Side-chain replacements in a nanobody against phosphocarrier protein FPr

The target is phosphocarrier protein FPr from Planctomycetaceae, possibly a single domain of it: MSPIAHMSGTALISRPVKLNLAQGLHIRACSRVVALVGGFDGQMRIRYGNRSADASSMFDLMQLAALPGADLVLEGQGDGAEAVLDALERFFSQTSESAE

The starting binder is a nanobody (VHH), numbered sequentially along its chain: QVQLVESGGGPVEAGGSLRLSCAASGRTSGIGLMAWFRQAPGKEREFLSVLKWRTGRTSIADSVKGRFTMSRDPAKITVYLQMNGLKPEDTAVYYCAAFRLVPGPGGRPRIVDIDWGQGTQVTVSS

In silico complex, binder last:
């Protein structure tokens, strides 16, 4: 069994979310996203229009440059994906990342 | 800790070009990303470009795409920002940042440190 197939515990889960953070997906927010995904063995991506980011990659997240109010799509796959998606949704629903 | 020294700023006429440099020194072995930001008076610091150190891959903000290009010299541990077609609205202090990364849980990188340079002033006159 390939490593990819072995890591696939569940179907791909897709969740639309609005970026409510007042400063958008700025540097501290990107760091928080990476931290929230830390320890997750599956795949977690954030899509913004035609751009997509690996949520565990600071490089990918910074290049999204998402502004406040942006419509994002969270995409998760693997054991535990729902818990990580829940955490990301809660984070993006806040108006300030310092509340975390 | 990484020390970053930006240079190459200064006054320039609209339509002109500048090349900024940022030389890194100190504990550079863990640098995974380097980036350029700018901050105009009374505004938030704005992301411009990021470079993945190991591969040299770059991404640039839509607001400056086509005019600004980021590059590196790995031998000097230096990144550059080539700025063409400069406009008065490009007037700002330009900052370099270095992100030290280590392997984290599941082999995913985590940030250990972010170090910033002191900044270099770019002033574009019409």
């Amino acid at each position: 069994m390939s490593p990819i197939a072995h890591m696939s515990g569940t179907a791909l889960i897709s969740r639309p979310v609005k970026l409510n953070l007042a400063q958008g997906l700025h540097i501290r927010a990107c760091s928080r996203v990476v931290a929230l995904v830390g320890g997750f063995d599956g795949q977690m991506r954030i899509r913004y229009g035609n751009r997509s980011a690996d949520a565990s990659s600071m490089f990918d997240l910074m290049q999204l440059a998402a502004l406040p109010g942006a419509d994002l799509v969270l995409e998760g796959q693997g054991d535990g994906a729902e818990a990580v998606l829940d955490a990301l949704e809660r984070f993006f629903s806040q108006t300030s990342e310092s509340a975390e | 800790q990484v020390q970053l020294v930006e240079s190459g700023g200064g006054p320039v006429e609209a339509g002109g070009s500048l090349r900024l440099s940022c030389a890194a020194s100190g504990r550079t072995s863990g640098i995974g990303l380097m980036a350029w930001f700018r901050q105009a008076p009374g505004k938030e610091r704005e992301f411009l470009s990021v470079l993945k150190w190991r591969t040299g891959r770059t991404s640039i903000a839509d607001s400056v795409k086509g005019r600004f290009t980021m590059s590196r010299d790995p031998a000097k541990i230096t990144v550059y920002l080539q700025m063409n077609g400069l406009k008065p609205e490009d007037t700002a202090v330009y900052y370099c940042a270095a992100f030290r990364l280590v392997p984290g849980p599941g082999g995913r990188p985590r940030i250990v440190d972010i170090d910033w340079g002191q900044g270099t002033q770019v002033t574009v006159s019409s």

The site on the target includes helical residues I27, S31, V34, V37, G38, M58, F59, M62 and Q63, strand residue R51, and loop residues Q23, G39, F40, D41, G42, S56 and A65. All structures and binding outcomes here are computed, with no experiment behind them. Each variant is compared with its parent, the best design up to that point. The first parent is the starting binder, which has no reliably predicted position on the target.

1. Where does the I111V variant stand relative to its parent in predicted binding? Far ahead. The binder now takes up a defined position, with V111 of CDR3 resting against target M58. Valine keeps the branched, nonpolar character of isoleucine with one carbon fewer, which may ease the fit beside methionine. With no dependable starting structure to compare, that reason is tentative. V111 is carried forward.

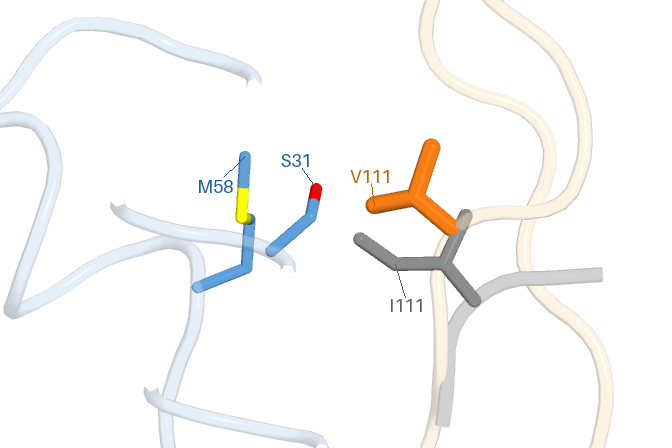
I111V near target S31 and M58, with the old side chain gray, the new one orange and target residues blue. The close-ups each come from a single predicted structure, whose polar contacts are dashed; a bond that most other predictions lack is treated as absent in the text.

2. Does the variant with L33Y and R108G weaken or strengthen the modelled association? It weakens it greatly, leaving no trustworthy placement. In the parent, L33 of CDR1 lies against target M58 and F59, while R108 of CDR3 hydrogen-bonds to the backbone of target F40 and leans on S56. Tyrosine may crowd the first patch, and glycine has no side chain to reach the second. Either could be responsible, and neither is kept.

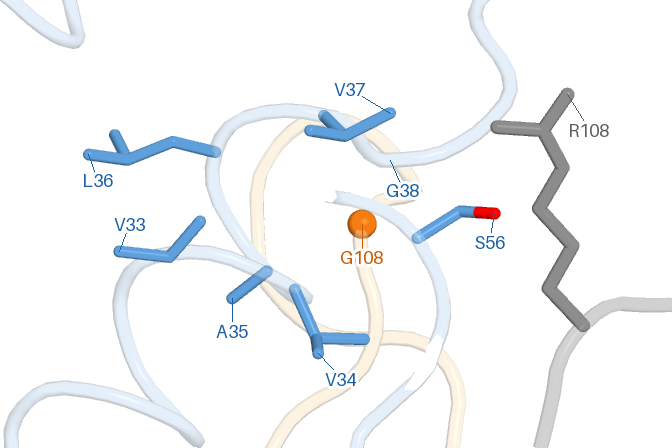
R108G, laid onto the parent's pose, with target V34, V37, G38 and S56 among the residues drawn.

3. What impact do A35R and F99Y have on predicted binding strength? It falls sharply, and the binder no longer docks convincingly. In the parent, A35 of CDR1 grazes target M62, and F99 of CDR3 sits against target I27, M58 and M62. The replacements bring a long charged side chain and a hydroxyl to a nonpolar surface. Burying either may be costly, but their effects cannot be separated. The parent stays.

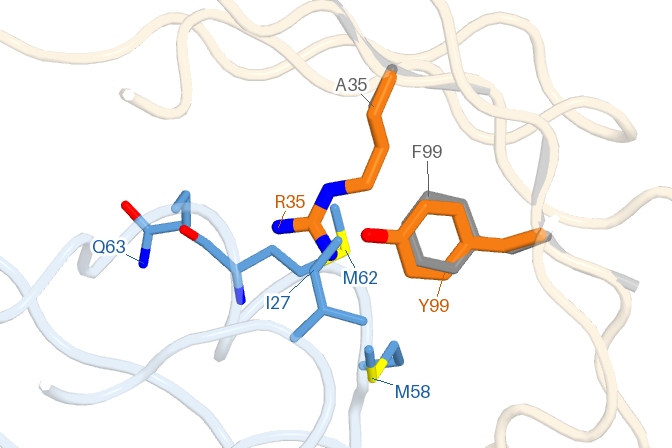
F99Y and A35R, laid onto the parent's pose, with target I27, M58, M62 and Q63.

4. Should we expect I114L to boost binding? No, a decline is predicted. I114 of CDR3 only brushes target I27, whereas leucine makes fuller contact with it, so the contacts do not explain the result. Moving the branch point of the side chain might affect how the loop sits. Isoleucine is retained.

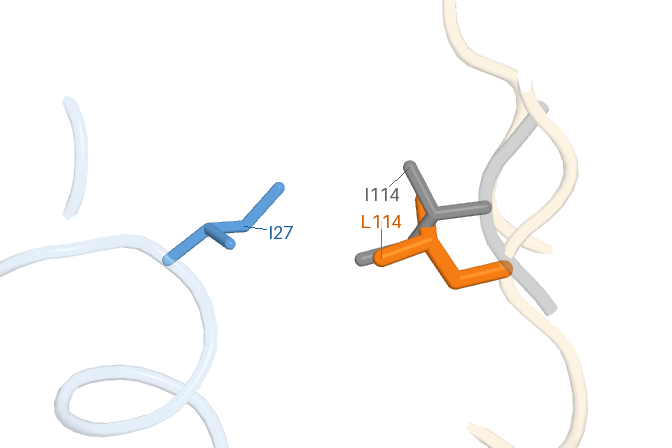
I114L beside target I27.

5. What does P109S do to the modelled interaction? It loosens it. P109 of CDR3 lightly touches target V34. Serine keeps that touch and adds a faint one with target S56, while binder E44 gains contact with target Q23. These gains do not account for a decline. Proline restricts the backbone, so its value may lie in holding the loop's shape. P109 stays.

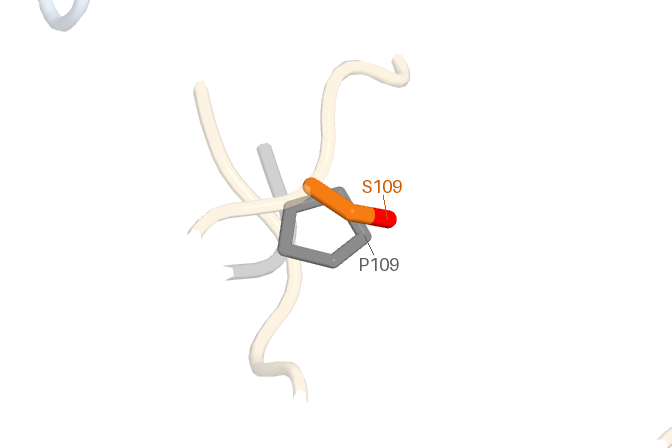
P109S, with no target residue close enough to be drawn.

6. How does the P105Y variant compare with the parent in predicted binding? It is far behind, and its position on the target becomes uncertain. P105 of CDR3 lies against target G38. Because glycine has no side chain, a compact ring can approach the backbone closely there. Tyrosine is much larger and also removes proline's restraint on the loop, and either difference could spoil the fit. The replacement is dropped.

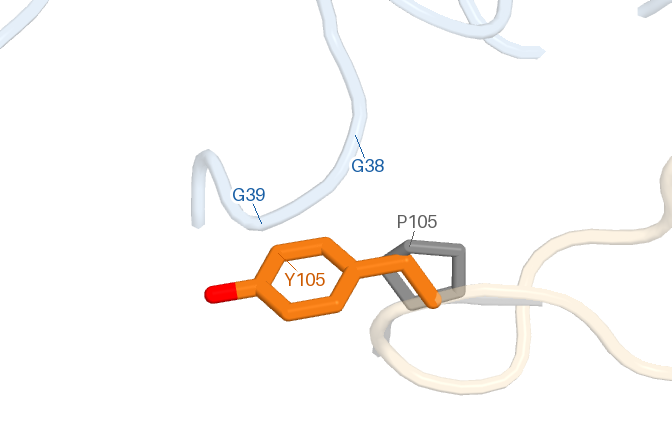
P105Y near target G38 and G39.

7. Is the computed association weaker or stronger with P105E? Weaker, though by less than with tyrosine. The binder still docks, but proline's firm contact with target G38 gives way to glancing contacts with G38 and G39. Glutamate is flexible and charged, with no evident partner here. Together, the two variants suggest that this CDR3 position suits a compact, rigid residue. Proline remains.

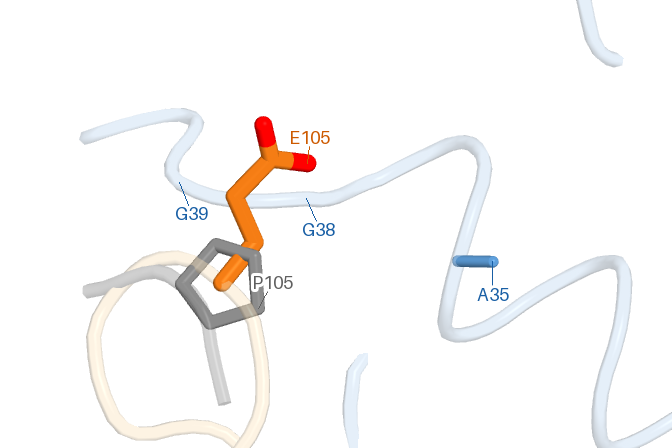
P105E near target A35, G38 and G39.

8. How do L51Y and R108P affect predicted binding strength? It drops steeply, and no dependable complex emerges. L51 of CDR2 has only marginal contact with target F59 in the parent, and tyrosine adds bulk there. Proline at binder position 108 cannot reproduce arginine's reach to the backbone of target F40, and it may also bend CDR3. The loss cannot be assigned to either alone, and both are discarded.

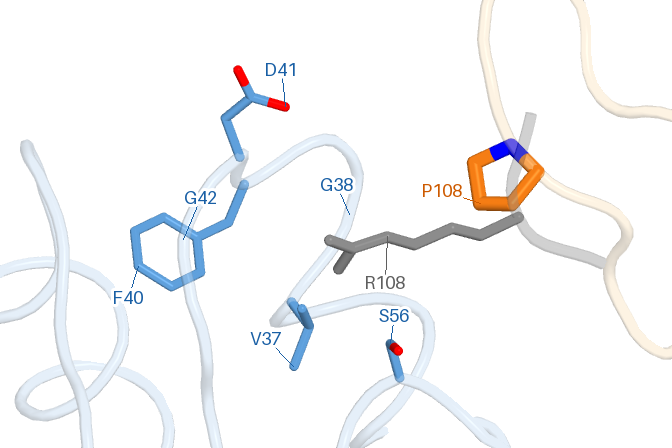
R108P, laid onto the parent's pose, with target V37, G38, F40, D41, G42 and S56.

9. Is a boost in binding to be expected from G106Y and R108K? Yes, a large one is predicted. In CDR3, G106 merely skims target G39, whereas Y106 spreads across G39, F40 and D41. K108 keeps arginine's hydrogen bond to the target F40 backbone and its contact with S56, and adds a hydrogen bond to the G42 backbone. Binder S59 loses its close contact with target Q63. A flat ring and an amine that meets backbone carbonyls plausibly both suit this target loop, though the credit cannot be divided. Both are carried forward.

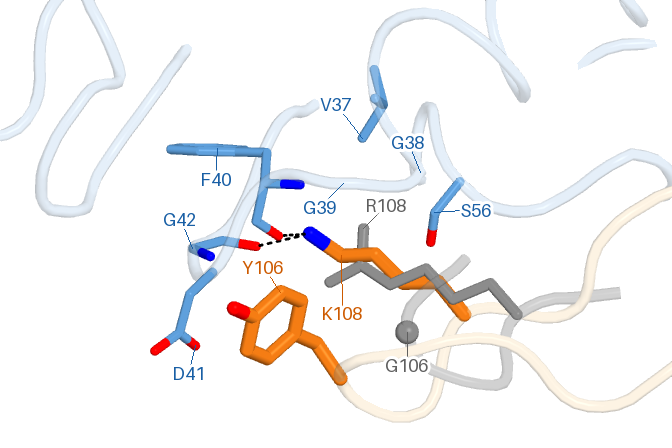
R108K and G106Y with target V37, G38, G39, F40, D41, G42 and S56.

10. What happens to the predicted interaction with K52M? It loosens greatly, and the binder's placement becomes unreliable. K52 of CDR2 lies against target F59. Methionine is similarly long and might seem a natural partner for an aromatic ring, but it lacks lysine's charged tip. That charge may interact favorably with the ring or help organize the binder's loops, although the contacts do not establish either. Lysine stays.

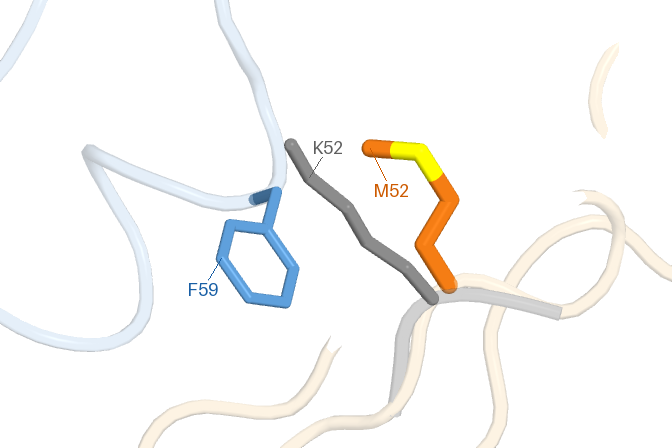
K52M beside target F59.

11. Where does the R54S variant stand against the parent in modelled binding? About level. Neither arginine nor serine at this CDR2 position makes a lasting contact with the target, which probably explains why so large a change in size and charge is tolerated. Framework F47 of the binder loses its contact with target Q63 at no clear cost. The parent keeps R54.

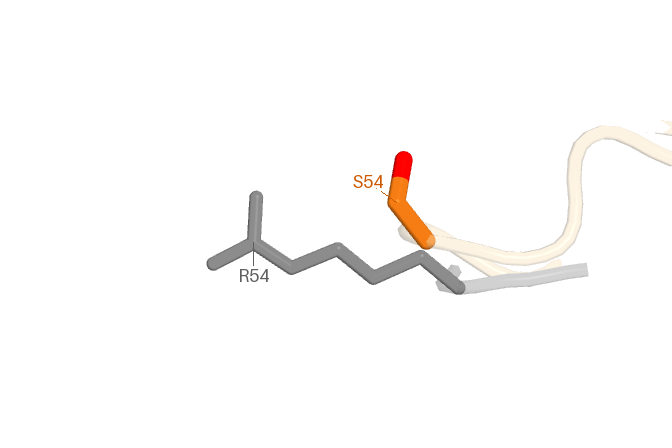
R54S, with no target residue near enough to be shown.

12. Do T58L and Y106S weaken or strengthen the predicted association? They weaken it greatly. Binder position 58, in CDR2, grazes target F59 as either threonine or leucine. The visible change is in CDR3, where tyrosine's coverage of target G39, F40 and D41 shrinks to faint contact with F40 and D41. Losing the ring is the likelier cause, though T58L may contribute. Neither is kept.

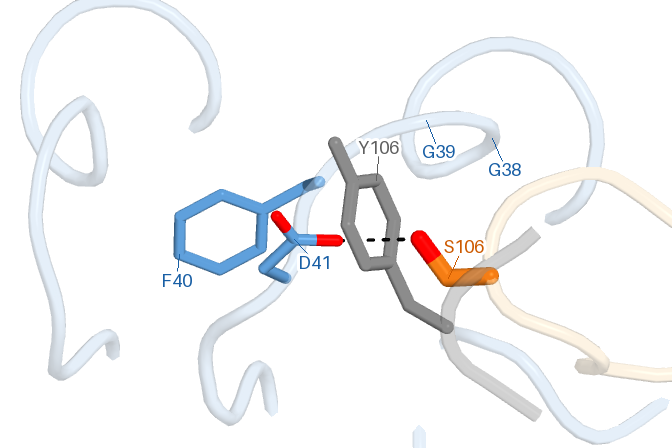
Y106S with target G38, G39, F40 and D41.

13. What is the impact of S59P and Y106F on computed binding strength? It decreases sharply, with no convincing docked arrangement. In the parent, S59 of CDR2 lightly touches target F59 and Q63, and proline could distort the backbone there. Phenylalanine keeps the ring that covers target G39, F40 and D41 but lacks the hydroxyl. Because the replacements come together, this does not show that the hydroxyl is needed. The parent stands.

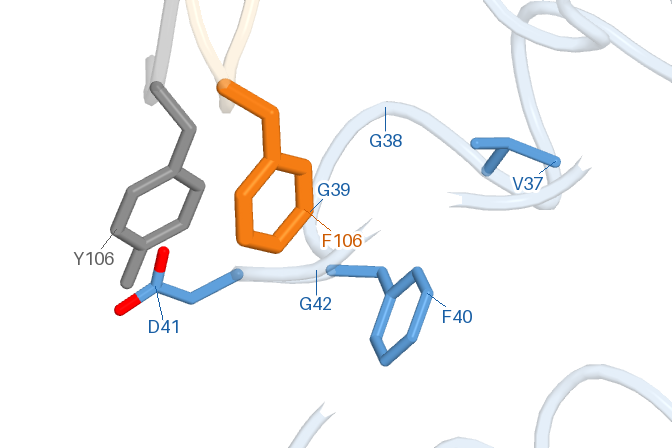
Y106F, laid onto the parent's pose, with target V37, G38, G39, F40, D41 and G42.

14. Should we expect L33W and K108N to boost binding? No, a steep decline is predicted, and the docking becomes uncertain. Tryptophan is much bulkier than the CDR1 leucine that fits against target M58 and F59. Asparagine can donate hydrogen bonds, but it is uncharged and may be too short to reach the backbone of target F40 and G42 as lysine does. Either could explain the loss, and both are dropped.

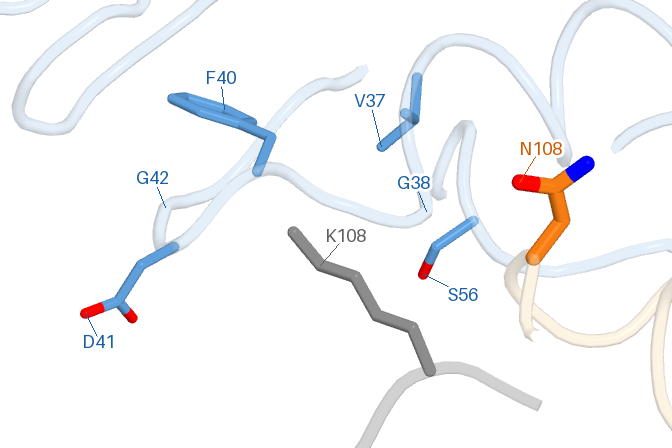
K108N, laid onto the parent's pose, with target V37, G38, F40, D41, G42 and S56.

15. What does F99I do to the modelled interaction? It tightens it. Isoleucine at this CDR3 position keeps the contacts with target I27 and M62 but gives up the one with M58. Meanwhile, binder V111 gains contact with target V34, and binder I114 closes onto target I27. A smaller side chain that is still nonpolar seems to let its neighbors settle nearer the helices. I99 is carried forward.

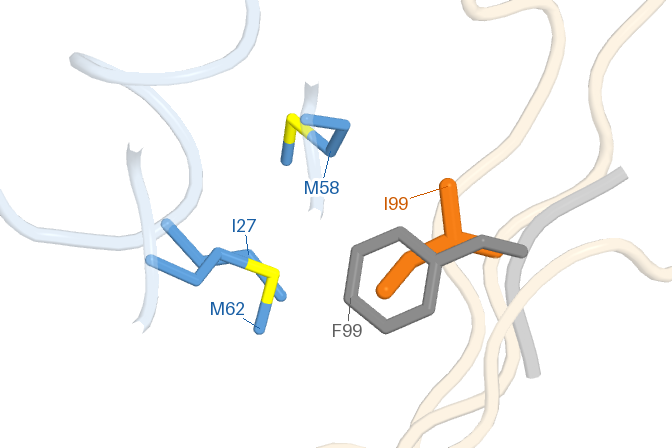
F99I with target I27, M58 and M62.

16. How does the variant with L33W and S59A compare with the parent in predicted binding? It falls far behind and has no reliable placement. In this parent, binder L33 meets target M58 and F59, and binder S59 sits closely against target F59 and Q63. Alanine removes a hydroxyl, while tryptophan adds considerable bulk. Every variant with an aromatic residue at 33 has fared badly, which suggests crowding, but each carries a second replacement. Neither change is kept.

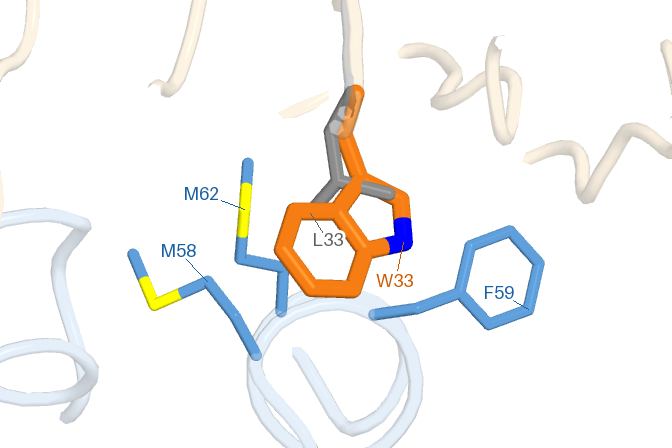
L33W, laid onto the parent's pose, with target M58, F59 and M62.

17. Does V111I weaken or strengthen the computed association? It does neither to any clear degree. V111 of CDR3 lies against target V34 and M58. Isoleucine keeps those contacts and also reaches target S31, while binder K108 gains contact with target G38. The large advantage of valine in the first variant does not recur, so it apparently depends on the surrounding residues, which now differ at 99, 106 and 108. The parent keeps valine.

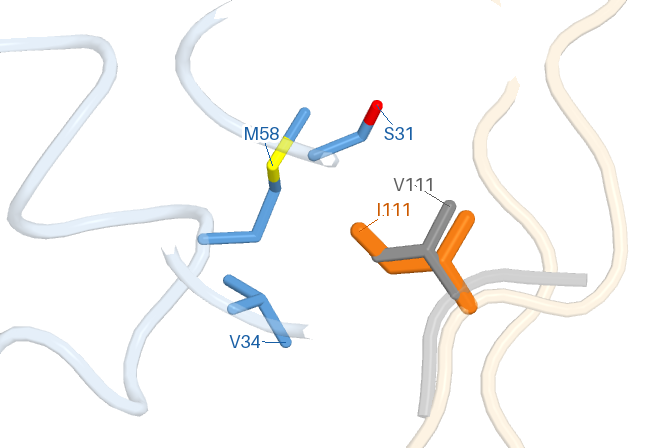
V111I with target S31, V34 and M58.

18. What impact does V50S have on predicted binding strength? It decreases greatly, and the binder loses its well-defined position. V50 of CDR2 nestles against target F59 and M62, both nonpolar. Serine is smaller and polar, so it probably leaves a gap and puts a hydroxyl where it has no good partner. Valine is retained.

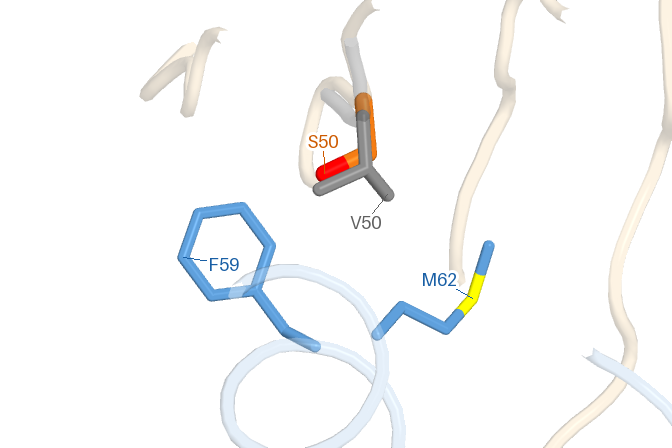
V50S with target F59 and M62.

The best design overall comes from variant 15. It carries F99I, G106Y, R108K and I111V, all in CDR3. Its predicted binding is far better than that of the start, and its interface is modelled with confidence.

The final binder sequence is: QVQLVESGGGPVEAGGSLRLSCAASGRTSGIGLMAWFRQAPGKEREFLSVLKWRTGRTSIADSVKGRFTMSRDPAKITVYLQMNGLKPEDTAVYYCAAIRLVPGPYGKPRVVDIDWGQGTQVTVSS

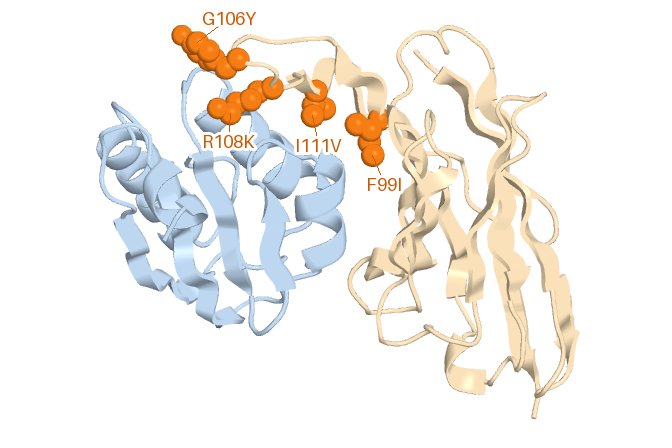
The whole final complex, with the target pale blue, the binder pale orange and the side chains that differ from the start as orange spheres.

On the target's helices, the predictions favor nonpolar side chains of moderate size. Binder L33, V50, I99, V111 and I114 together cover target I27, V34, M58, F59 and M62. Isoleucine is preferred to phenylalanine at 99 and to leucine at 114, while 111 accepts valine or isoleucine once the other replacements are present. Framework F37, F47 and W116, none of them varied, add contact with target I27, M62 and Q63. Target F59 is also flanked by binder K52, R57 and S59, with lysine strongly favored over methionine at 52.

Along the target's stretch from G38 to G42, the predictions favor proline at binder position 105, together with tyrosine at 106 to cover the loop and lysine at 108 to hydrogen-bond to its backbone. Proline is also preferred to serine at 109, whereas position 54 tolerates serine.

The clearest replacements to avoid, on these predictions, are V50S, K52M and P105Y, followed by P105E, P109S and I114L. Aromatic residues at 33, short side chains at 108, loss of tyrosine at 106, and added polarity at 35 or 99 also look unfavorable, although that evidence comes only from paired replacements.